# What does DNA gyrase inhibitor want from a minibinder?

The target is DNA gyrase inhibitor, from Oscillospiraceae.

Target sequence: MKFYIQIKEITVPTCEVIYMRRTGAYGNKNRELMDNFKKWLRANHLYNSKTTIWAIPLDALYSTESSMCRYDVCAAKPKDHVYSSSEIQTREIQGGKYIVFLIPHTAESVMAAWQKCFEGTIQRKCILDTSRPVMECYRKELVDKHYCELYVPIL

Starting binder sequence: MSLRELIDRVRRALGKDPEARESLENLVRVYRAVIPEAAGGGGSSERIERLEASFRKALENLLVAFSKVRFF

Predicted starting complex, target first:
């Protein structure tokens, strides 16, 4: 059963990002994290039609205490834009090859993509790169058209 | 932890949701098809290790999928 609208392989460069992190059980409080991050982006004039936001669970639920699970919401680090640094950290998102699934911007479609993306990856004879996370990608231009993306790192 | 133990742990964490259980069983089926193919085809132990690591990561992803953080 096809859960995605389009699928592609792309190679992306390593990218420096600004981010907010929540540590704790994955759940509805990560929505609050994303809402706070969008509010911060708007306040700093960094939320426009070209903005991309990444949502990244960083820890393995089977081996990490739920209270210690990290979740990041990220955007590209601005080069020449002044912004408040007191609420924001920086790091890199490791680049490389990805399979990208274009999906409807709905809770049901995002859930289905997480459930099924590795079946699709294996069926395409690709091998998951376990050193990099799976990422949800929210490009403002796509979200406004009711789409979003799931990035699956491959070797 | 063995793959068998991990699968059992994920099954328990997903609970009795039919959609979650179907997703797990489909993933196990795909993995079982690929591993015998690699071993029977004279594949290297490195390839088998990568496939097993990939399967462990895929099982982790199912837990993320069925957490309560699904939509932004």
């Amino acid at each position: 059963m096809k859960f995605y609208i389009q699928i592609k392989e792309i190679t992306v460069p390593t990218c420096e990002v600004i981010y907010m992190r929540r540590t704790g059980a994955y759940g509805n409080k990560n929505r609050e994290l994303m809402d706070n991050f969008k509010k911060w982006l708007r306040a700093n004039h960094l939320y426009n039609s070209k903005t991309t936001i990444w949502a990244i669970p960083l820890d393995a639920l089977y081996s990490t205490e739920s209270s210690m699970c990290r979740y990041d919401v990220c955007a590209a680090k601005p080069k020449d834009h002044v912004y408040s640094s007191s609420e924001i950290q920086t790091r890199e998102i490791q680049g490389g090859k990805y399979i990208v699934f274009l999906i409807p911007h709905t809770a049901e479609s995002v859930m289905a993509a997480w459930q099924k993306c590795f079946e699709g990856t294996i069926q395409r004879k690709c091998i998951l790169d376990t050193s990099r996370p799976v990422m949800e990608c929210y490009r403002k231009e796509l979200v406004d058209k009711h789409y979003c993306e799931l990035y699956v790192p491959i070797l | 932890m063995s793959l068998r133990e991990l699968i059992d742990r994920v099954r328990r964490a997903l609970g009795k949701d039919p959609e979650a259980r179907e997703s797990l069983e489909n993933l196990v089926r795909v993995y079982r098809a690929v591993i015998p193919e690699a071993a029977g085809g004279g594949g290297s132990s490195e390839r088998i290790e990568r496939l097993e690591a990939s399967f462990r990561k895929a099982l982790e992803n199912l837990l993320v999928a069925f957490s309560k953080v699904r939509f932004f």

Every structure and every binding effect described here is computed; none is measured.

## 1. Positions 6 and 19

Problem: The starting design is the first running best. In helix 1, the binder's L6 rests against the target's Y62. In helix 2, E19 hydrogen-bonds to the target's Q115. What happens with two changes, L to I at position 6 and E to S at position 19?

Solution: The pair is expected to help greatly, and this design becomes the running best. I6 keeps its place against Y62, while S19 has no lasting contact. The lost hydrogen bond doesn't explain a gain. Perhaps E19 was paying a cost to shed water that its bond did not repay, but the two changes are not separated.

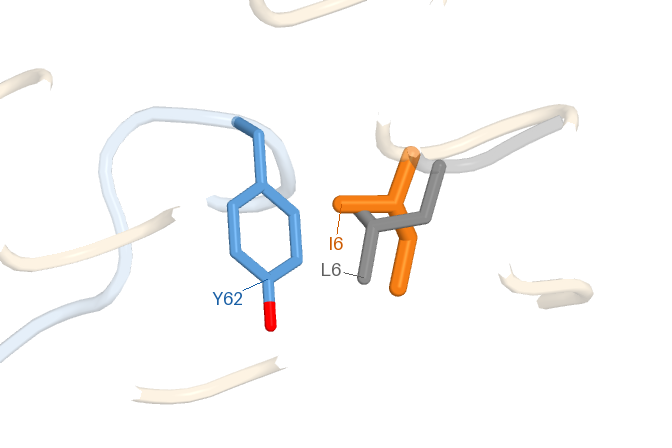
L to I at position 6, beside the target's Y62; the old side chain is gray, the new one orange and the target's residues blue. The close-ups each come from a single predicted structure, whose polar contacts are dashed; the text follows the consensus of the predictions, so the two can differ.

## 2. Positions 63 and 67

Problem: Both residues sit in helix 3. L63 lies against the target's L61 and Y62, and S67 only grazes Y26 and L61. What do L to Q at position 63 and S to D at position 67 do?

Solution: This design is expected to hurt badly, so the running best stays. Q63 keeps both neighbors and adds a hydrogen bond to the backbone of Y62. D67 now presses on L61. A likely cost is the negative charge of D67 against a nonpolar leucine, which offers it nothing in return.

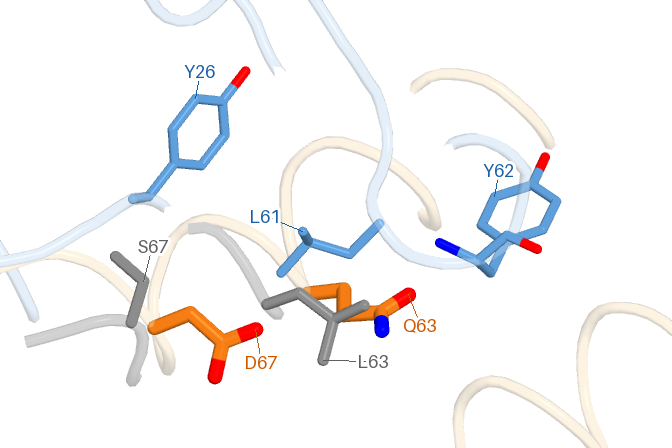
L to Q at position 63 and S to D at position 67, near the target's Y26, L61 and Y62.

## 3. Positions 60, 68 and 71

Problem: Along helix 3, E60 contacts the target's A60 and Y62, K68 lightly meets G27 and N28, and F71 lies on H105, T106 and A107. How does the binder fare with E to W at position 60, K to T at position 68 and F to I at position 71?

Solution: Together they are expected to hurt, and the running best is unchanged. W60 holds A60 and Y62, and T68 makes only slight contacts. The binder shifts its pose, and I71 keeps A107 alone among its old neighbors, though its backbone hydrogen-bonds to R31. The smaller, non-aromatic side chain at 71 may cover less of the target.

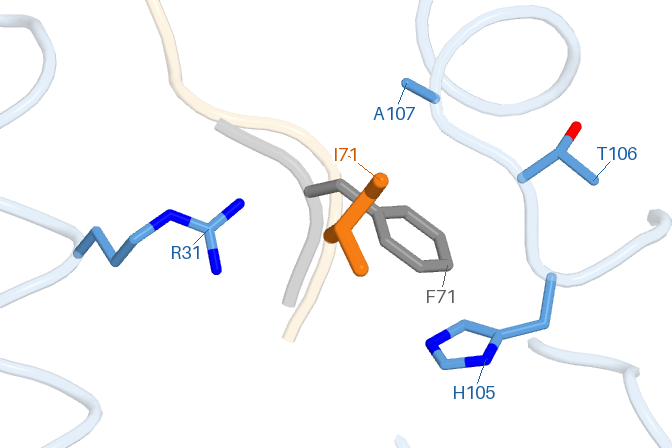
F to I at position 71, near the target's R31, H105, T106 and A107.

## 4. Positions 53 and 61

Problem: In helix 3, A53 just meets the target's T130, and N61 sits against W114. What follows from A to L at position 53 and N to E at position 61?

Solution: Predicted binding suffers badly: the design is expected to hurt, and the running best stays. L53 gains nothing over alanine, and E61 trades W114 for F118. A negative charge has little to gain beside that nonpolar ring, which may be part of the cost.

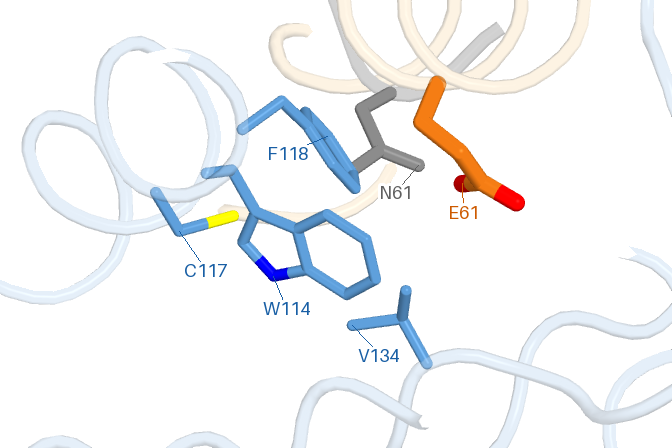
N to E at position 61, near the target's W114, C117, F118 and V134.

## 5. Positions 63 and 72

Problem: L63 again lies on the target's L61 and Y62. At the binder's C-terminal end, F72 touches N30, R31, M34, A55, Y71 and Y138, and its backbone hydrogen-bonds to K38. What if L becomes Q at position 63 and F becomes K at position 72?

Solution: A large loss is predicted. These changes are expected to hurt, and the running best holds. The model cannot place this binder reliably, so there are no new contacts to read and no basis for choosing between the two changes.

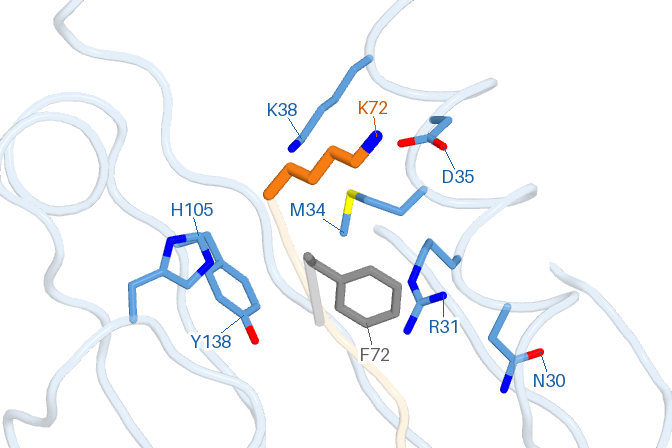
F to K at position 72, near the target's N30, R31, M34, D35, K38, H105 and Y138.

## 6. Positions 1 and 64

Problem: M1, at the N-terminus, touches the target's S63. V64, in helix 3, fits against P57 and W114. Does binding improve or suffer with M to L at position 1 and V to L at position 64?

Solution: It is expected to suffer, and badly; the running best remains. L1 only skims Y62. L64 keeps P57 and W114 and adds Y26 and L61, so the contacts at 64 do not explain the result. More contact is evidently no guarantee of a better prediction.

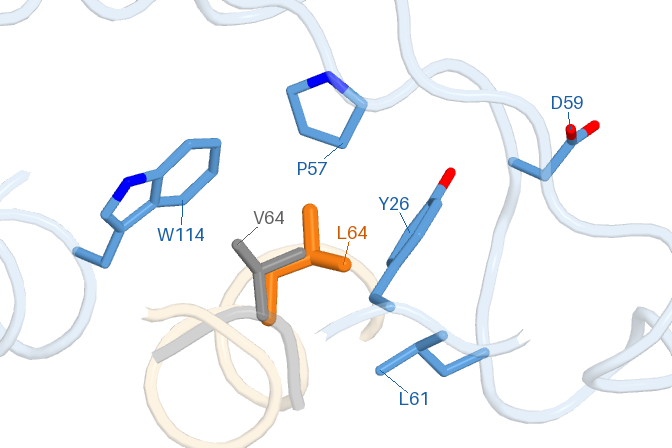
V to L at position 64, near the target's Y26, P57, D59, L61 and W114.

## 7. Positions 63 and 69

Problem: In helix 3, L63 meets the target's L61 and Y62, while V69 meets Y26, N30 and Y71. Can two larger aromatic residues serve here, with L to Y at position 63 and V to Y at position 69?

Solution: The design is expected to hurt badly, leaving the running best in place. Y63 keeps L61 but loses Y62, Y69 has no lasting contact, and the whole pose shifts. Tyrosine is much bulkier than valine, so it may simply not fit at 69.

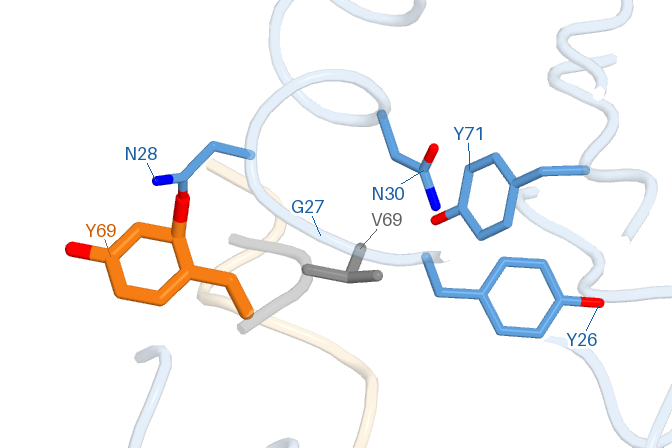
V to Y at position 69, near the target's Y26, G27, N28, N30 and Y71.

## 8. Positions 60 and 67

Problem: E60 touches the target's A60 and Y62, and S67 slightly touches Y26 and L61. What is the effect of E to M at position 60 and S to R at position 67?

Solution: Again the model expects the changes to hurt, by a large margin, and the running best stays. The new binder has no dependable placement, so its contacts cannot explain the loss or divide the blame.

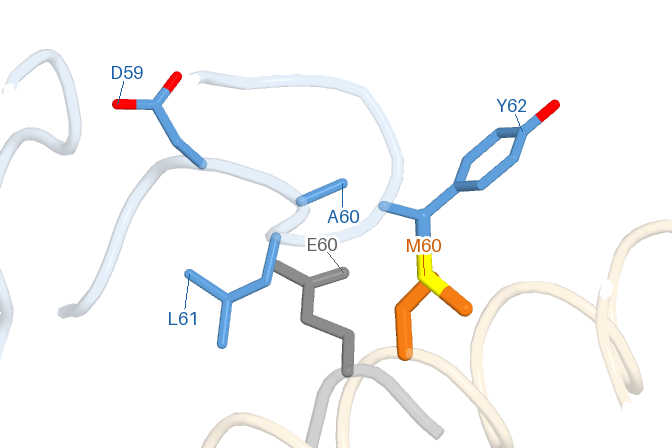
E to M at position 60, near the target's D59, A60, L61 and Y62.

## 9. Positions 9, 54 and 56

Problem: In helix 1, R9 touches the target's Y62 and hydrogen-bonds to its backbone. In helix 3, S54 lightly meets F118, L128 and T130, and R56 lightly meets Y62. What comes of R to Y at position 9, S to I at position 54 and R to G at position 56?

Solution: The three are expected to hurt, so the running best carries on. Y9 contacts L61 and Y62 and bonds to the backbone of L61, I54 sits on L128, and G56 still grazes Y62. These contacts look sound and do not explain the loss. Elsewhere, K57 lets go of L128 and R50 of I127, which may contribute.

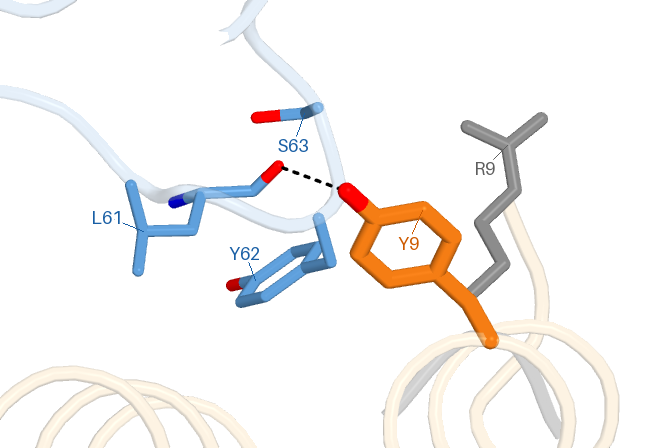
R to Y at position 9, near the target's L61, Y62 and S63.

## 10. Positions 53, 60 and 62

Problem: All three residues are in helix 3. A53 brushes the target's T130, E60 rests on A60 and Y62, and L62 brushes Q115. What do A to F at position 53, E to D at position 60 and L to D at position 62 bring?

Solution: They are expected to hurt badly, and the running best stands. With no trustworthy pose, the new contacts are unknown, and nothing shows which change matters most.

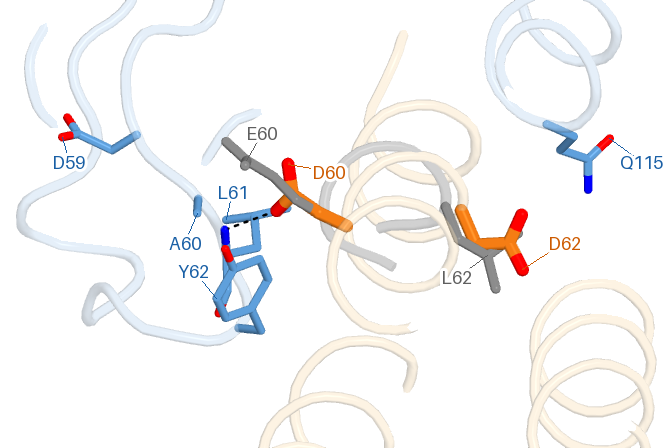
E to D at position 60 and L to D at position 62, near the target's D59, A60, L61, Y62 and Q115.

## 11. Positions 62 and 65

Problem: L62 has only a slight contact with the target's Q115, while its helix 3 neighbor A65 sits against W114. What if one residue grows and the other shrinks, with L to F at position 62 and A to G at position 65?

Solution: This design is expected to help, and it becomes the running best. F62 now lies firmly against Q115, and G65 only lightly meets M111 and W114. The larger side chain at 62 probably covers more of the target, though the share owed to glycine is unknown.

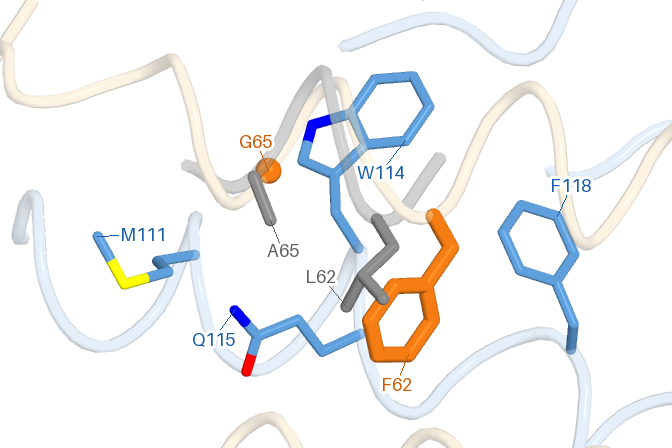
A to G at position 65 and L to F at position 62, near the target's M111, W114, Q115 and F118.

## 12. Positions 31 and 61

Problem: In helix 2, Y31 touches the target's I122. In helix 3, N61 touches W114 and F118. How do Y to F at position 31 and N to Y at position 61 score together?

Solution: The pair is expected to hurt; the running best does not change. Y61 gains P57 and V134, plus a hydrogen bond to the backbone of V134, so its contacts do not explain the loss. F31 no longer holds I122, which may be part of the answer.

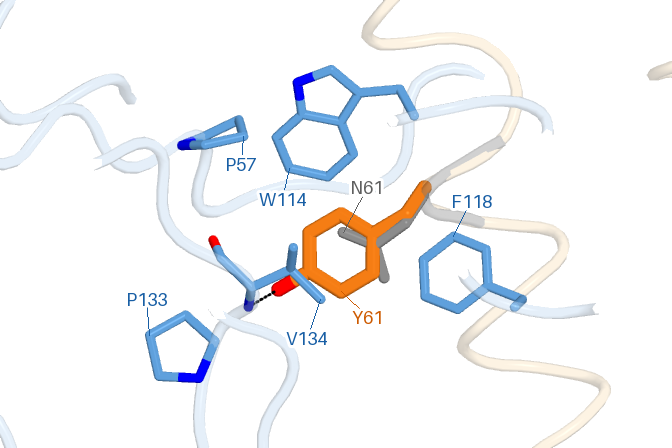
N to Y at position 61, near the target's P57, W114, F118, P133 and V134.

## 13. Positions 68 and 72

Problem: K68, near the end of helix 3, has no lasting contact in the running best, and F72 touches the target's M34. What do K to L at position 68 and F to R at position 72 change?

Solution: Binding is predicted to improve: the changes are expected to help, and this design is the new running best. L68 settles against Y26, P57 and Y71, and R72 forms a salt bridge with E136. Each side chain now plausibly matches its surroundings, nonpolar at 68 and oppositely charged at 72, but their shares are not separated.

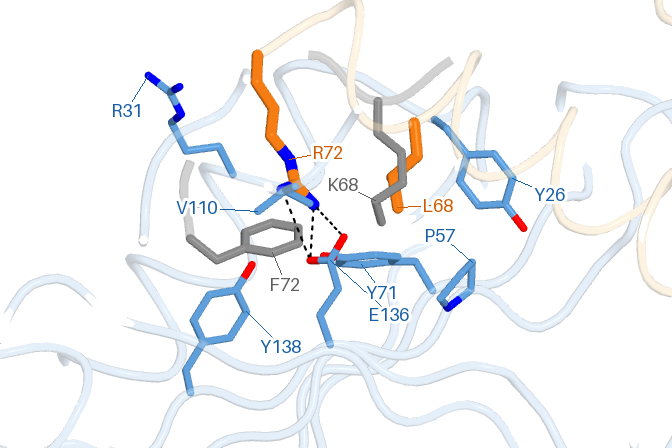
F to R at position 72 and K to L at position 68, near the target's Y26, R31, P57, Y71, V110, E136 and Y138, with the old binder laid onto the new pose.

## 14. Positions 14, 61 and 67

Problem: L14, in helix 1, has no lasting contact with the target. In helix 3, N61 sits on F118 and V134, and S67 skims Y26 and L61. What happens with L to A at position 14, N to Q at position 61 and S to E at position 67?

Solution: The combination is expected to hurt, and the running best stays. A14 still touches nothing, Q61 meets W114 and F118, and E67 presses on L61. As a guess, the charge of E67 is poorly suited to that nonpolar leucine.

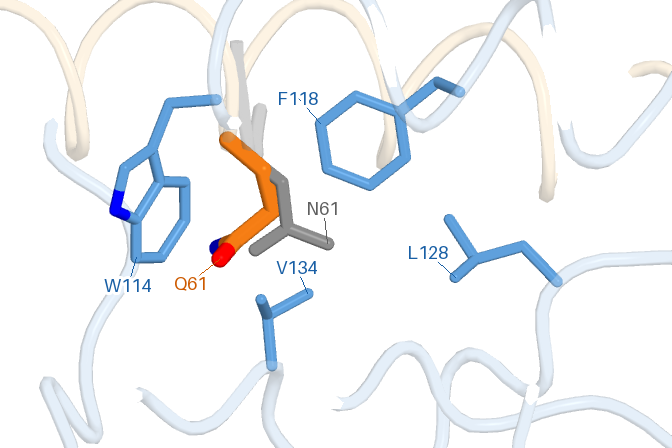
N to Q at position 61, near the target's W114, F118, L128 and V134.

## 15. Positions 36, 61 and 67

Problem: P36, at the end of helix 2, has no lasting contact. N61 and S67 are as before, on F118 and V134 and lightly on Y26 and L61. What do P to A at position 36, N to Q at position 61 and S to V at position 67 do?

Solution: These changes are expected to help, and the design becomes the running best. A36 stays clear of the target, Q61 keeps F118 and V134, and V67 sits on L61. Nonpolar valine probably suits leucine, but the contribution of each change remains open.

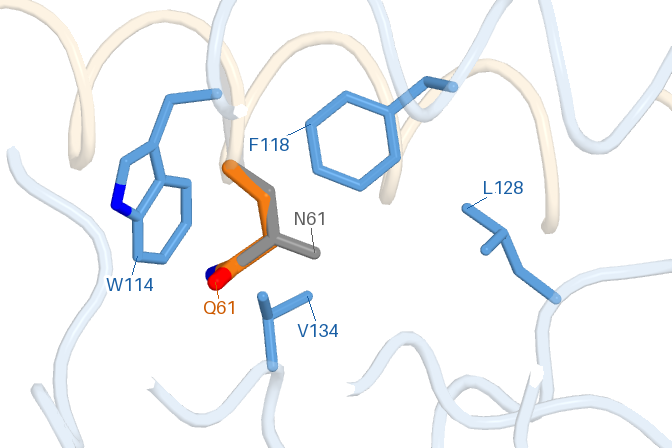
N to Q at position 61, near the target's W114, F118, L128 and V134.

## 16. Positions 1 and 63

Problem: M1 slightly touches the target's Y62, and L63 lies on L61. What is the result of M to L at position 1 and L to E at position 63?

Solution: Almost nothing changes: the design is expected neither to help nor to hurt noticeably, and the running best stays. L1 makes fuller contact with Y62, and E63 still touches L61. Contacts gained and lost elsewhere may roughly cancel.

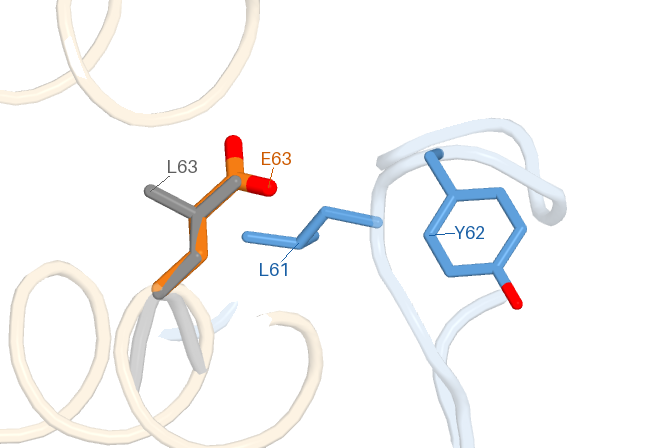
L to E at position 63, near the target's L61 and Y62.

## 17. Positions 20, 26 and 27

Problem: On helix 2, A20 skims the target's Q115, N26 skims E119, and L27 rests on F118 and E119. How does this helix take A to E at position 20, N to D at position 26 and L to H at position 27?

Solution: The changes are expected to hurt badly, and the running best stays. E20 hydrogen-bonds to Q115. H27 bonds to the backbone of Q115 and touches K116 and F118, but D26 has no lasting contact. One likely cost is placing D26 near E119, since like charges repel.

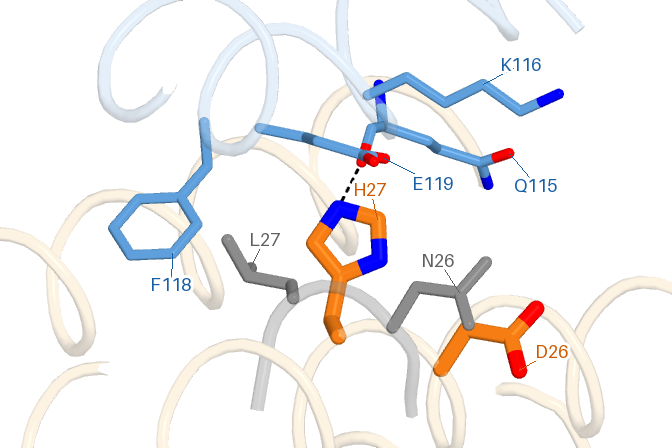
L to H at position 27 and N to D at position 26, near the target's Q115, K116, F118 and E119.

## 18. Positions 50 and 61

Problem: In helix 3, R50 lies on the target's I127 and L155, and Q61 lies on F118 and V134. What do R to K at position 50 and Q to R at position 61 achieve?

Solution: The prediction barely moves, so these changes are expected to make little difference, and the running best stays. K50 keeps both neighbors, as a similar, equally charged residue might. R61 also keeps its own and adds hydrogen bonds to the backbone of D129 and R132, with no visible benefit.

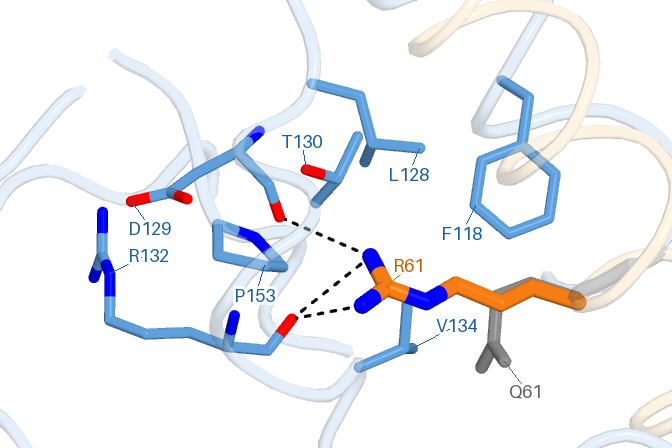
Q to R at position 61, near the target's F118, L128, D129, T130, R132, V134 and P153.

## The best design

The overall best is design 15, which is predicted to bind far better than the starting design.

Final binder sequence: MSLREIIDRVRRALGKDPSARESLENLVRVYRAVIAEAAGGGGSSERIERLEASFRKALEQFLVGFVLVRFR

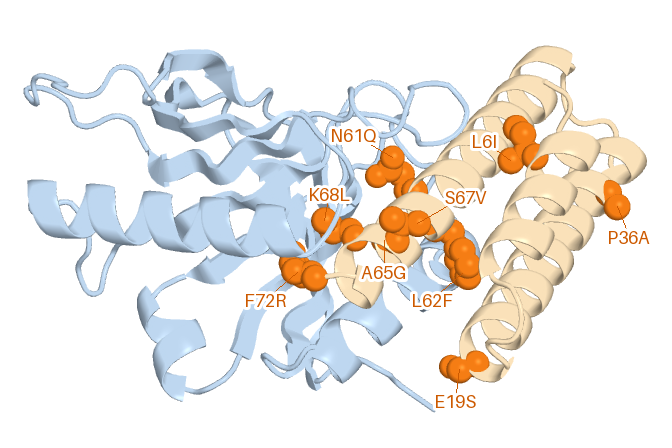
The whole final complex, with the target pale blue, the binder pale orange and the side chains that differ from the start shown as orange spheres.

## What this target wants from a binder

The predictions favor a mostly nonpolar helix 3. F62 covers the target's Q115, V64 meets Y26 and P57, V67 meets L61, and L68 meets Y26 and Y71. At 67, the charged residues D, E and R all appear in losing designs and V in a winning one, always with other changes alongside. Bulk needs care: Y at 69 and L at 64 also come with losses.

Polar residues are favored where they have a partner. R72 pairs with the target's E136, and E60 hydrogen-bonds to Y62. W, M and D at 60 all sit in losing designs, so keeping E is the safer choice. K57 and S54 hydrogen-bond to the backbone of the target's strand-side loop, at T130 and L128.

Helix 2 relies on L27, V30, Y31 and V34 against F118, E119 and I122. The predictions advise against adding acids near E119, and favor keeping Y31. In helix 1, I6 and R9 both meet Y62.

Some positions stay unsettled. At 61, Q appears in both a losing and a winning design, and R changes little. At 63, Q and Y accompany large losses, yet E is nearly neutral. Contact alone is not a reliable guide, and only testing changes one at a time would settle which of them matter.